Researcher: The binder covers a helical stretch and an adjoining loop on a type II toxin-antitoxin system RelE/ParE family toxin from Alicyclobacillaceae.

The target sequence, possibly a single domain, is: MREGGSSYDIVLYEDDRGNSEIADFLAQVAEDAAAGKKDAVTLKKQIDLNLELLKQAGTRIGKPYVDHIDGPIWELRPGRYRVLFVGWNGSHFVLLHHFMKSTQKTPRREIEKAKREYSQWVKSHGQ

The starting 91-residue minibinder is: SAALIKLAKDFVELAIFYIKAIPDNKQYLEDLKKELAEEEKRKGDEGSEERIAELKKQIAGTIEVIGIIKRMLANAIEDYKETVALIKANS

How do they meet?

Modeller: The binder's first helix sets F17 against target K45, Q46 and L49, with N25 and Y28 at the loop. Its second helix covers target L49, L53 and I61 with hydrophobic side chains, while binder E64 forms a salt bridge with target R60. All structures and effects here are computed predictions, not measurements.

Researcher: Edits are to the binder, and the baseline is the best design so far. Is Y18I predicted to strengthen or weaken binding?

Modeller: Predicted to weaken it greatly. Y18 only grazes target L49, and isoleucine grazes target M1 instead. The binder shifts, and its I69 loses target L49, so the ring may help hold the helices in position.

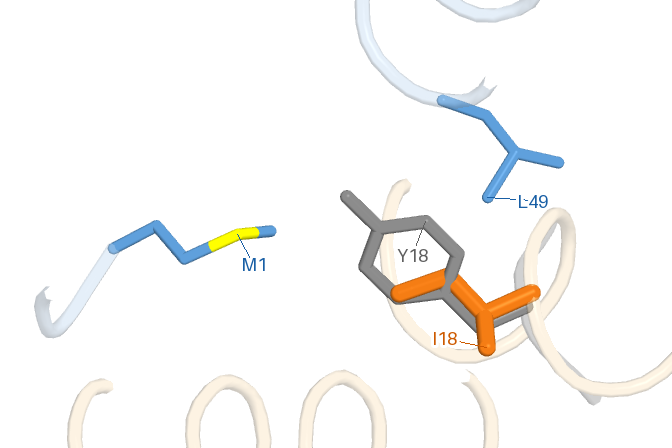
Y18I near target M1 and L49, with the old side chain gray, the new one orange and target residues blue. Throughout, dashed lines are the polar contacts of just the one model drawn; the description keeps to bonds found in a majority of the models.

Researcher: Could Y28L weaken the interaction?

Modeller: Unlikely; it should stay similar. Tyrosine rests on target P64, whereas leucine only brushes K63 and P64. That lighter contact appears to be tolerated.

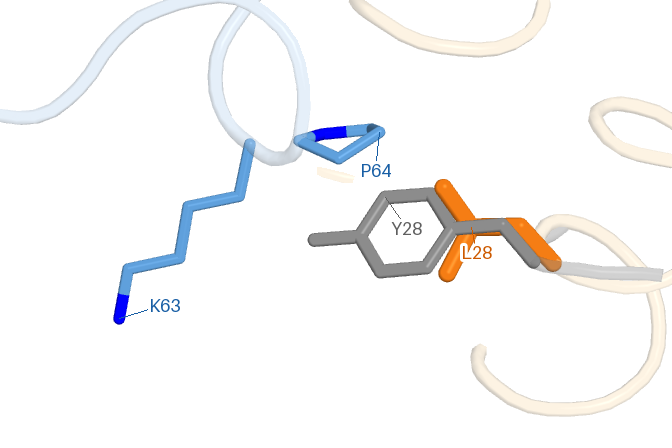
Y28L beside target K63 and P64.

Researcher: How does binding shift, if at all, with E13R?

Modeller: It shifts downward in the prediction. Both side chains make only slight contact with target K45, but replacing a negative charge with a positive one near that lysine plausibly introduces repulsion.

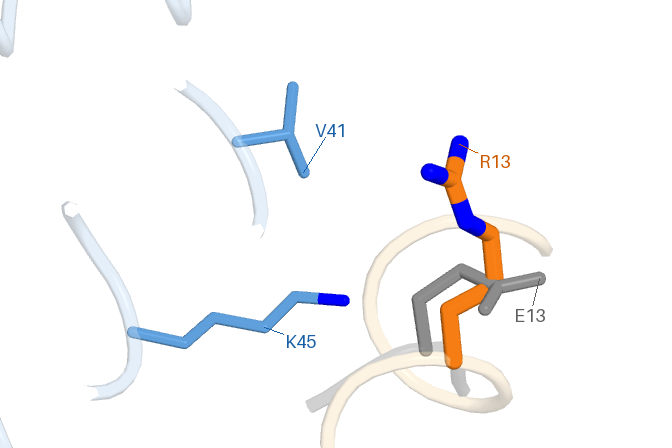
E13R near target V41 and K45.

Researcher: Does the Y18P mutant bind more tightly than the baseline?

Modeller: No, it is predicted to bind far less tightly. The faint contact with target L49 disappears. Proline probably disturbs the first helix, and, like isoleucine, it cannot replace any support the ring provides.

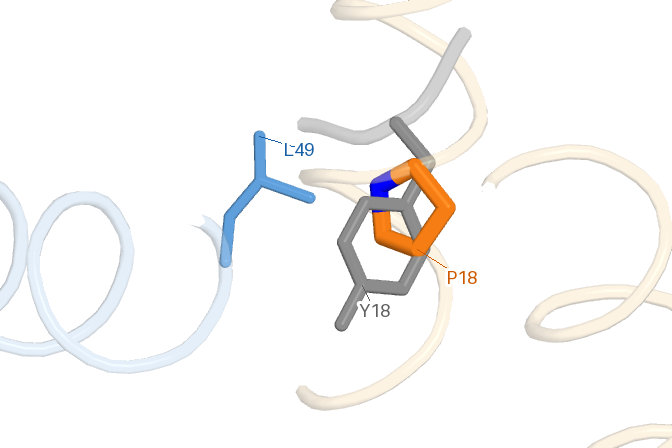
Y18P near target L49.

Researcher: What's the verdict on E13W with V65F?

Modeller: Unfavorable: much weaker predicted binding. In the baseline, E13 skims target K45, and V65 nestles against target L53, I61 and Y65. The mutant cannot be placed reliably. Phenylalanine may crowd the valine's site, though either edit could be responsible.

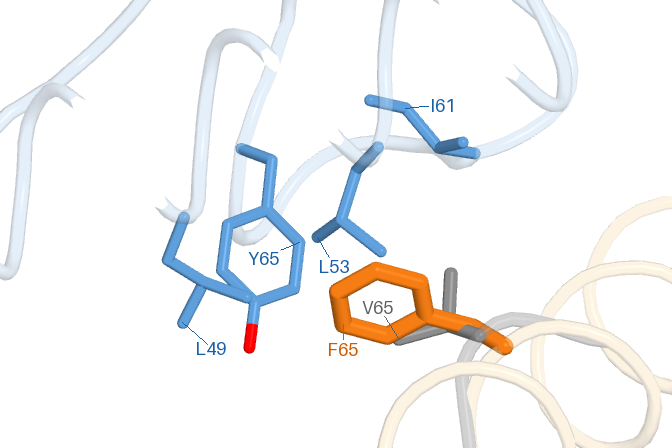
V65F laid onto the earlier design's pose, among target L49, L53, I61 and Y65.

Researcher: Is N25D with I68G predicted to strengthen or weaken binding?

Modeller: Predicted to weaken it sharply, leaving the binding arrangement uncertain. N25 hydrogen-bonds to target Y65, and I68 lies against target L53 and Q56. Aspartate lacks asparagine's hydrogen-bond donor, while glycine removes a hydrophobic side chain and can loosen a helix. Their effects cannot be separated.

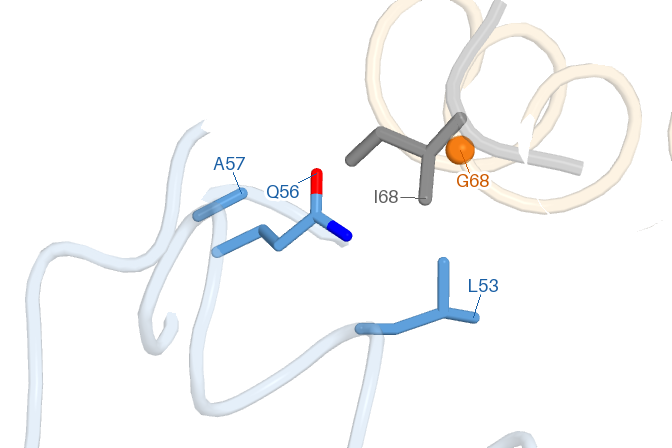
I68G laid onto the earlier design's pose, beside target L53, Q56 and A57.

Researcher: Could F17W weaken the interaction?

Modeller: Yes, it likely weakens it. Tryptophan keeps phenylalanine's contacts with target K45 and Q46 but loses L49. The larger ring seems to fit this surface less well.

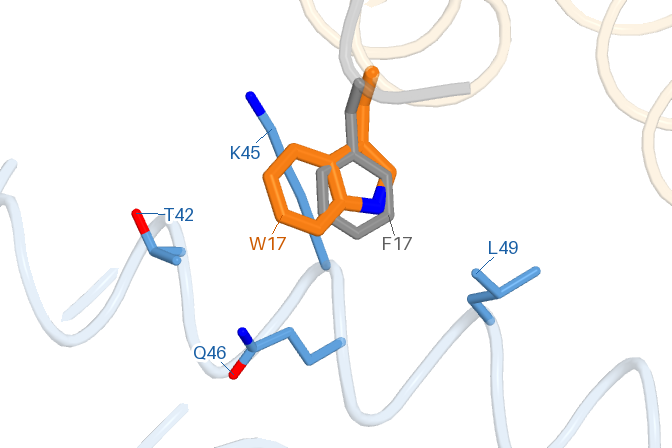
F17W beside target T42, K45, Q46 and L49.

Researcher: How does binding shift with F17L?

Modeller: It shifts steeply downward in the prediction. Leucine retains target K45 but loses Q46 and L49. Being hydrophobic is apparently insufficient, since neither leucine nor tryptophan spans the surface as phenylalanine does.

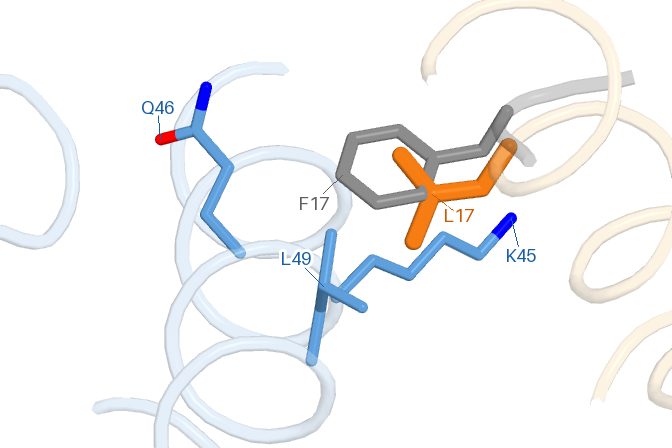
F17L beside target K45, Q46 and L49.

Researcher: Does the V65I mutant bind more tightly than the baseline?

Modeller: No, it is expected to bind far less tightly. Isoleucine touches the same target residues as valine, L53, I61 and Y65, so the contacts don't explain the drop. The site may lack room for even one more carbon.

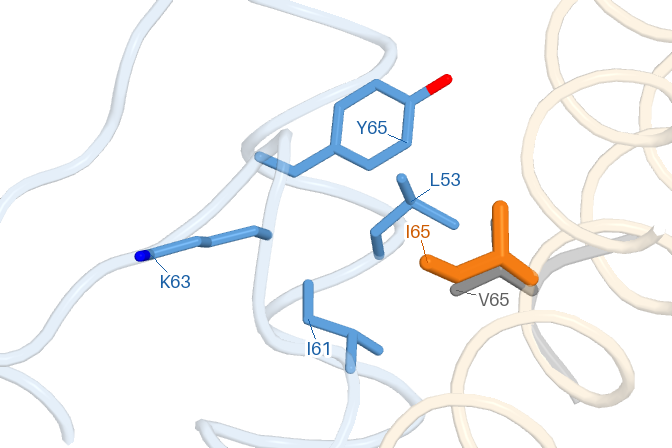
V65I among target L53, I61, K63 and Y65.

Researcher: What's the verdict on Y28F?

Modeller: Favorable: stronger predicted binding, making this the baseline. Phenylalanine keeps target P64 and adds packing against K63. Without the hydroxyl, the ring may settle better against the proline and the lysine's hydrocarbon stem.

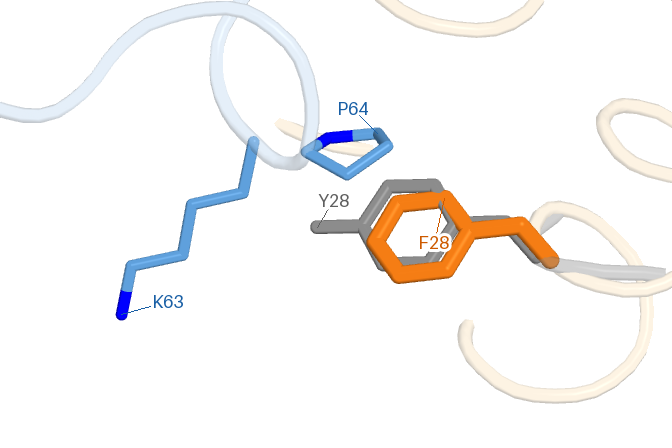
Y28F beside target K63 and P64.

Researcher: Is F17Q with R71N predicted to strengthen or weaken binding?

Modeller: Predicted to weaken it greatly. Q17 touches target K45 and hydrogen-bonds to its backbone, but gives up Q46 and L49. Binder I69 and M72 lose L49 too. Position 71 trades a slight touch on target Q56 for a hydrogen bond to the backbone of target E3, which binder N75 also reaches, and binder D79 pairs with target R2. These polar gains apparently fail to offset the lost packing, though neither edit is isolated.

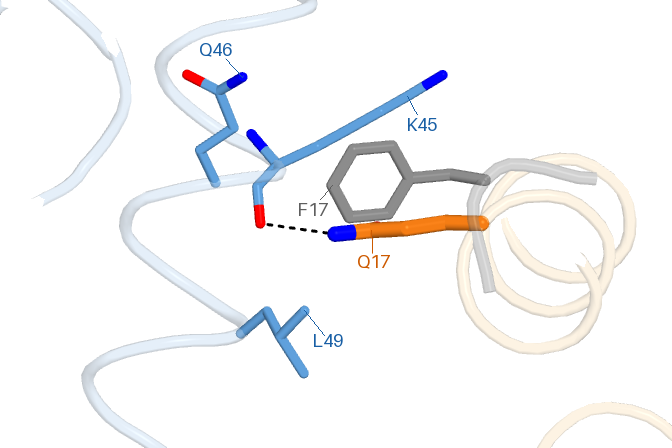
F17Q beside target K45, Q46 and L49.

Researcher: Could L14R weaken the interaction?

Modeller: Yes, it likely does. Leucine lightly touches target K45, while arginine finds no lasting contact, perhaps because the positive charges repel. A salt bridge appears between binder D79 and target R2, without rescuing the mutant.

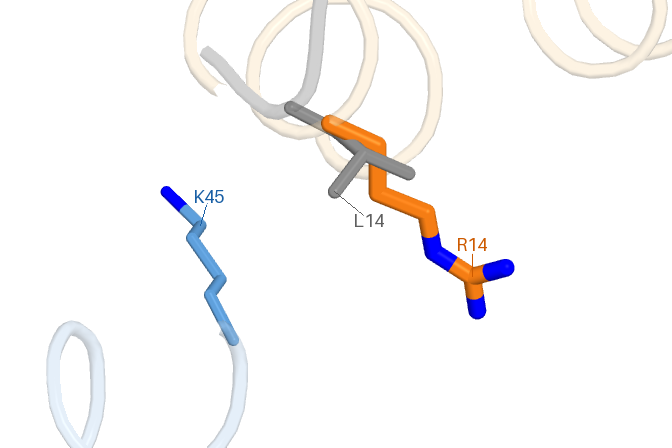
L14R near target K45.

Researcher: How does binding shift with F17I and R71Y together?

Modeller: It shifts far downward in the prediction, and the mutant has no dependable placement. The edits replace the ring on target K45, Q46 and L49 and the arginine near target Q56. Losing F17 is a plausible cause, given its single edits, but R71Y may contribute.

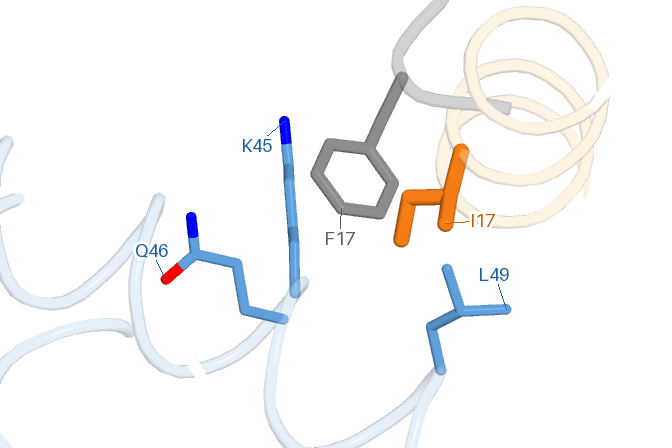
F17I beside target K45, Q46 and L49.

Researcher: Does the mutant with A2K and F28Y bind more tightly than the baseline?

Modeller: No, less tightly, by prediction. Position 2 makes no stable target contact either way, position 28 keeps target K63 and P64, and binder D79 gains target R2. The contacts offer little explanation, but the drop fits the earlier preference for phenylalanine over tyrosine.

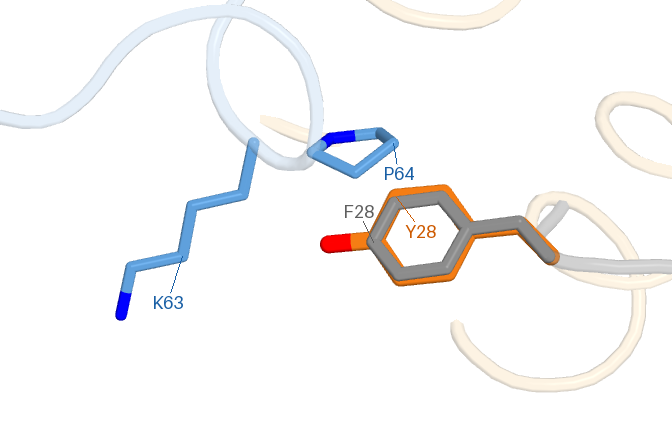
F28Y beside target K63 and P64.

Researcher: What's the verdict on A21E with P23A?

Modeller: Favorable: stronger predicted binding, so both edits join the baseline. A21 has no persistent target contact, whereas E21 lies against target L49 and hydrogen-bonds to target Y65. Position 23 stays off the interface, but removing proline may steady the first helix. Either edit could account for the gain.

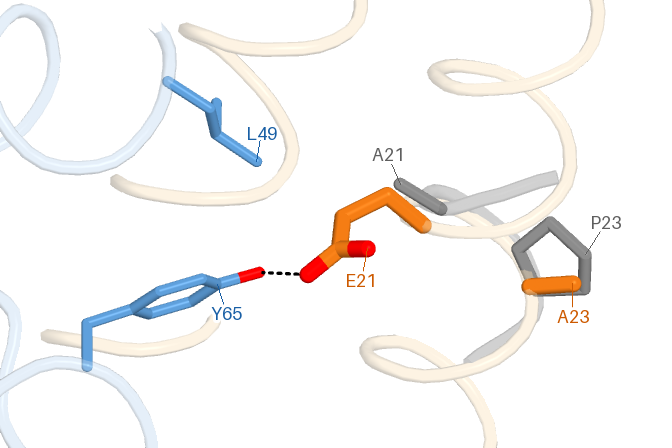
A21E and P23A, with target L49 and Y65.

Researcher: Is N25Y predicted to strengthen or weaken binding?

Modeller: Predicted to weaken it. Tyrosine packs against target P64 and Y65 but gives up asparagine's hydrogen bond to Y65. Binder E21 also loses its bond to Y65, and binder E64 loses contact with target A57. The bulky ring seems to disrupt the polar arrangement.

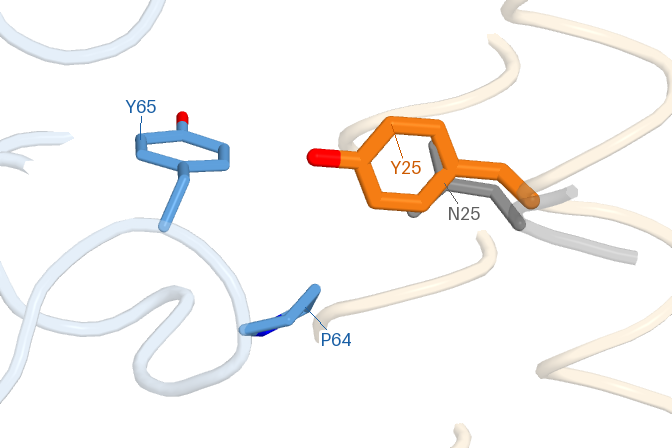
N25Y beside target P64 and Y65.

Researcher: Could E21A with F28Y weaken the interaction?

Modeller: Unlikely; it should stay similar. A21 only brushes target L49 and cannot bond to target Y65, while Y28 keeps target P64 but loses K63. This mutant is simply the starting design plus P23A, which suggests that removing the proline helps in itself and that the E21 hydrogen bond is dispensable.

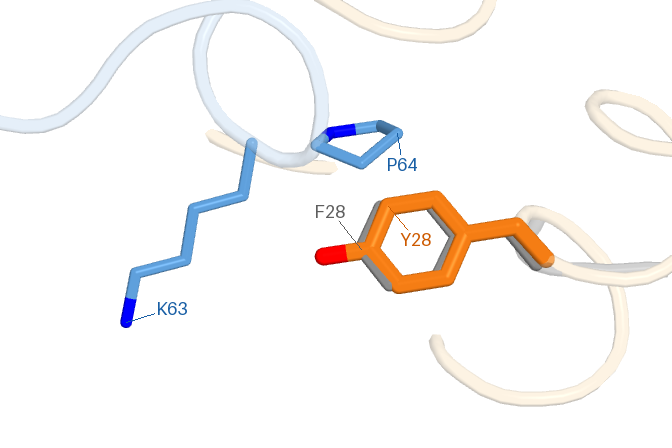
F28Y next to target K63 and P64.

Researcher: How does binding shift with E21F and F28E?

Modeller: It shifts sharply downward in the prediction. F21 sits against target L49 and Y65 without the hydrogen bond, and E28 loses hold of target K63 and P64. Crowding at 21, lost hydrophobic packing at 28, or both could be responsible.

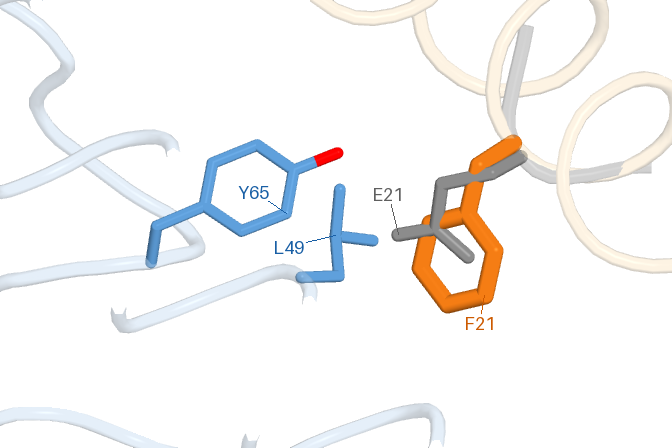
E21F beside target L49 and Y65.

Researcher: Which design is best overall?

Modeller: The one carrying A21E, P23A and Y28F. It is predicted to bind far better than the start, with a confidently modelled interface.

Its sequence is: SAALIKLAKDFVELAIFYIKEIADNKQFLEDLKKELAEEEKRKGDEGSEERIAELKKQIAGTIEVIGIIKRMLANAIEDYKETVALIKANS

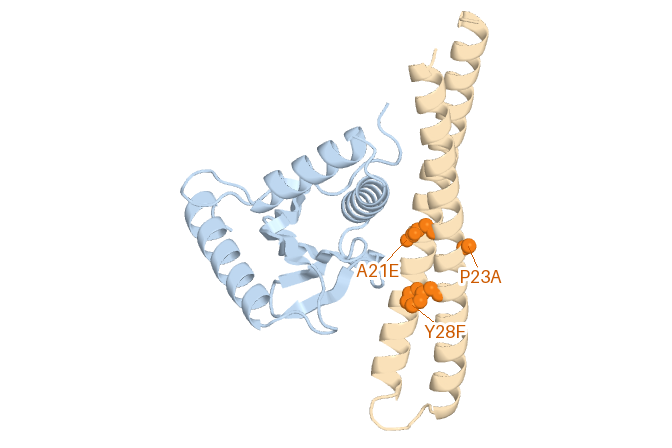
The final complex, with the target pale blue, the binder pale orange and side chains that differ from the start as orange spheres.

Researcher: What does this target want from a binder?

Modeller: The predictions favor closely fitted hydrophobic side chains: phenylalanine at binder position 17 across target K45, Q46 and L49, and a small valine at 65 against target L53, I61 and Y65. Binder L14, I68, I69 and M72 extend that cover. At the target's loop, they favor a compact hydrogen-bonding asparagine at 25 and a hydrophobic residue, preferably phenylalanine, at 28, with glutamate or alanine acceptable at 21. Binder E64 and R71 add polar links to target R60 and Q56, respectively, though their individual value is untested.

They also favor keeping binder Y18 despite its slight contact. They disfavor proline at 18 or 23, arginine near target K45, extra bulk at 25 or 65, and trading the packing around target L49 for peripheral polar contacts.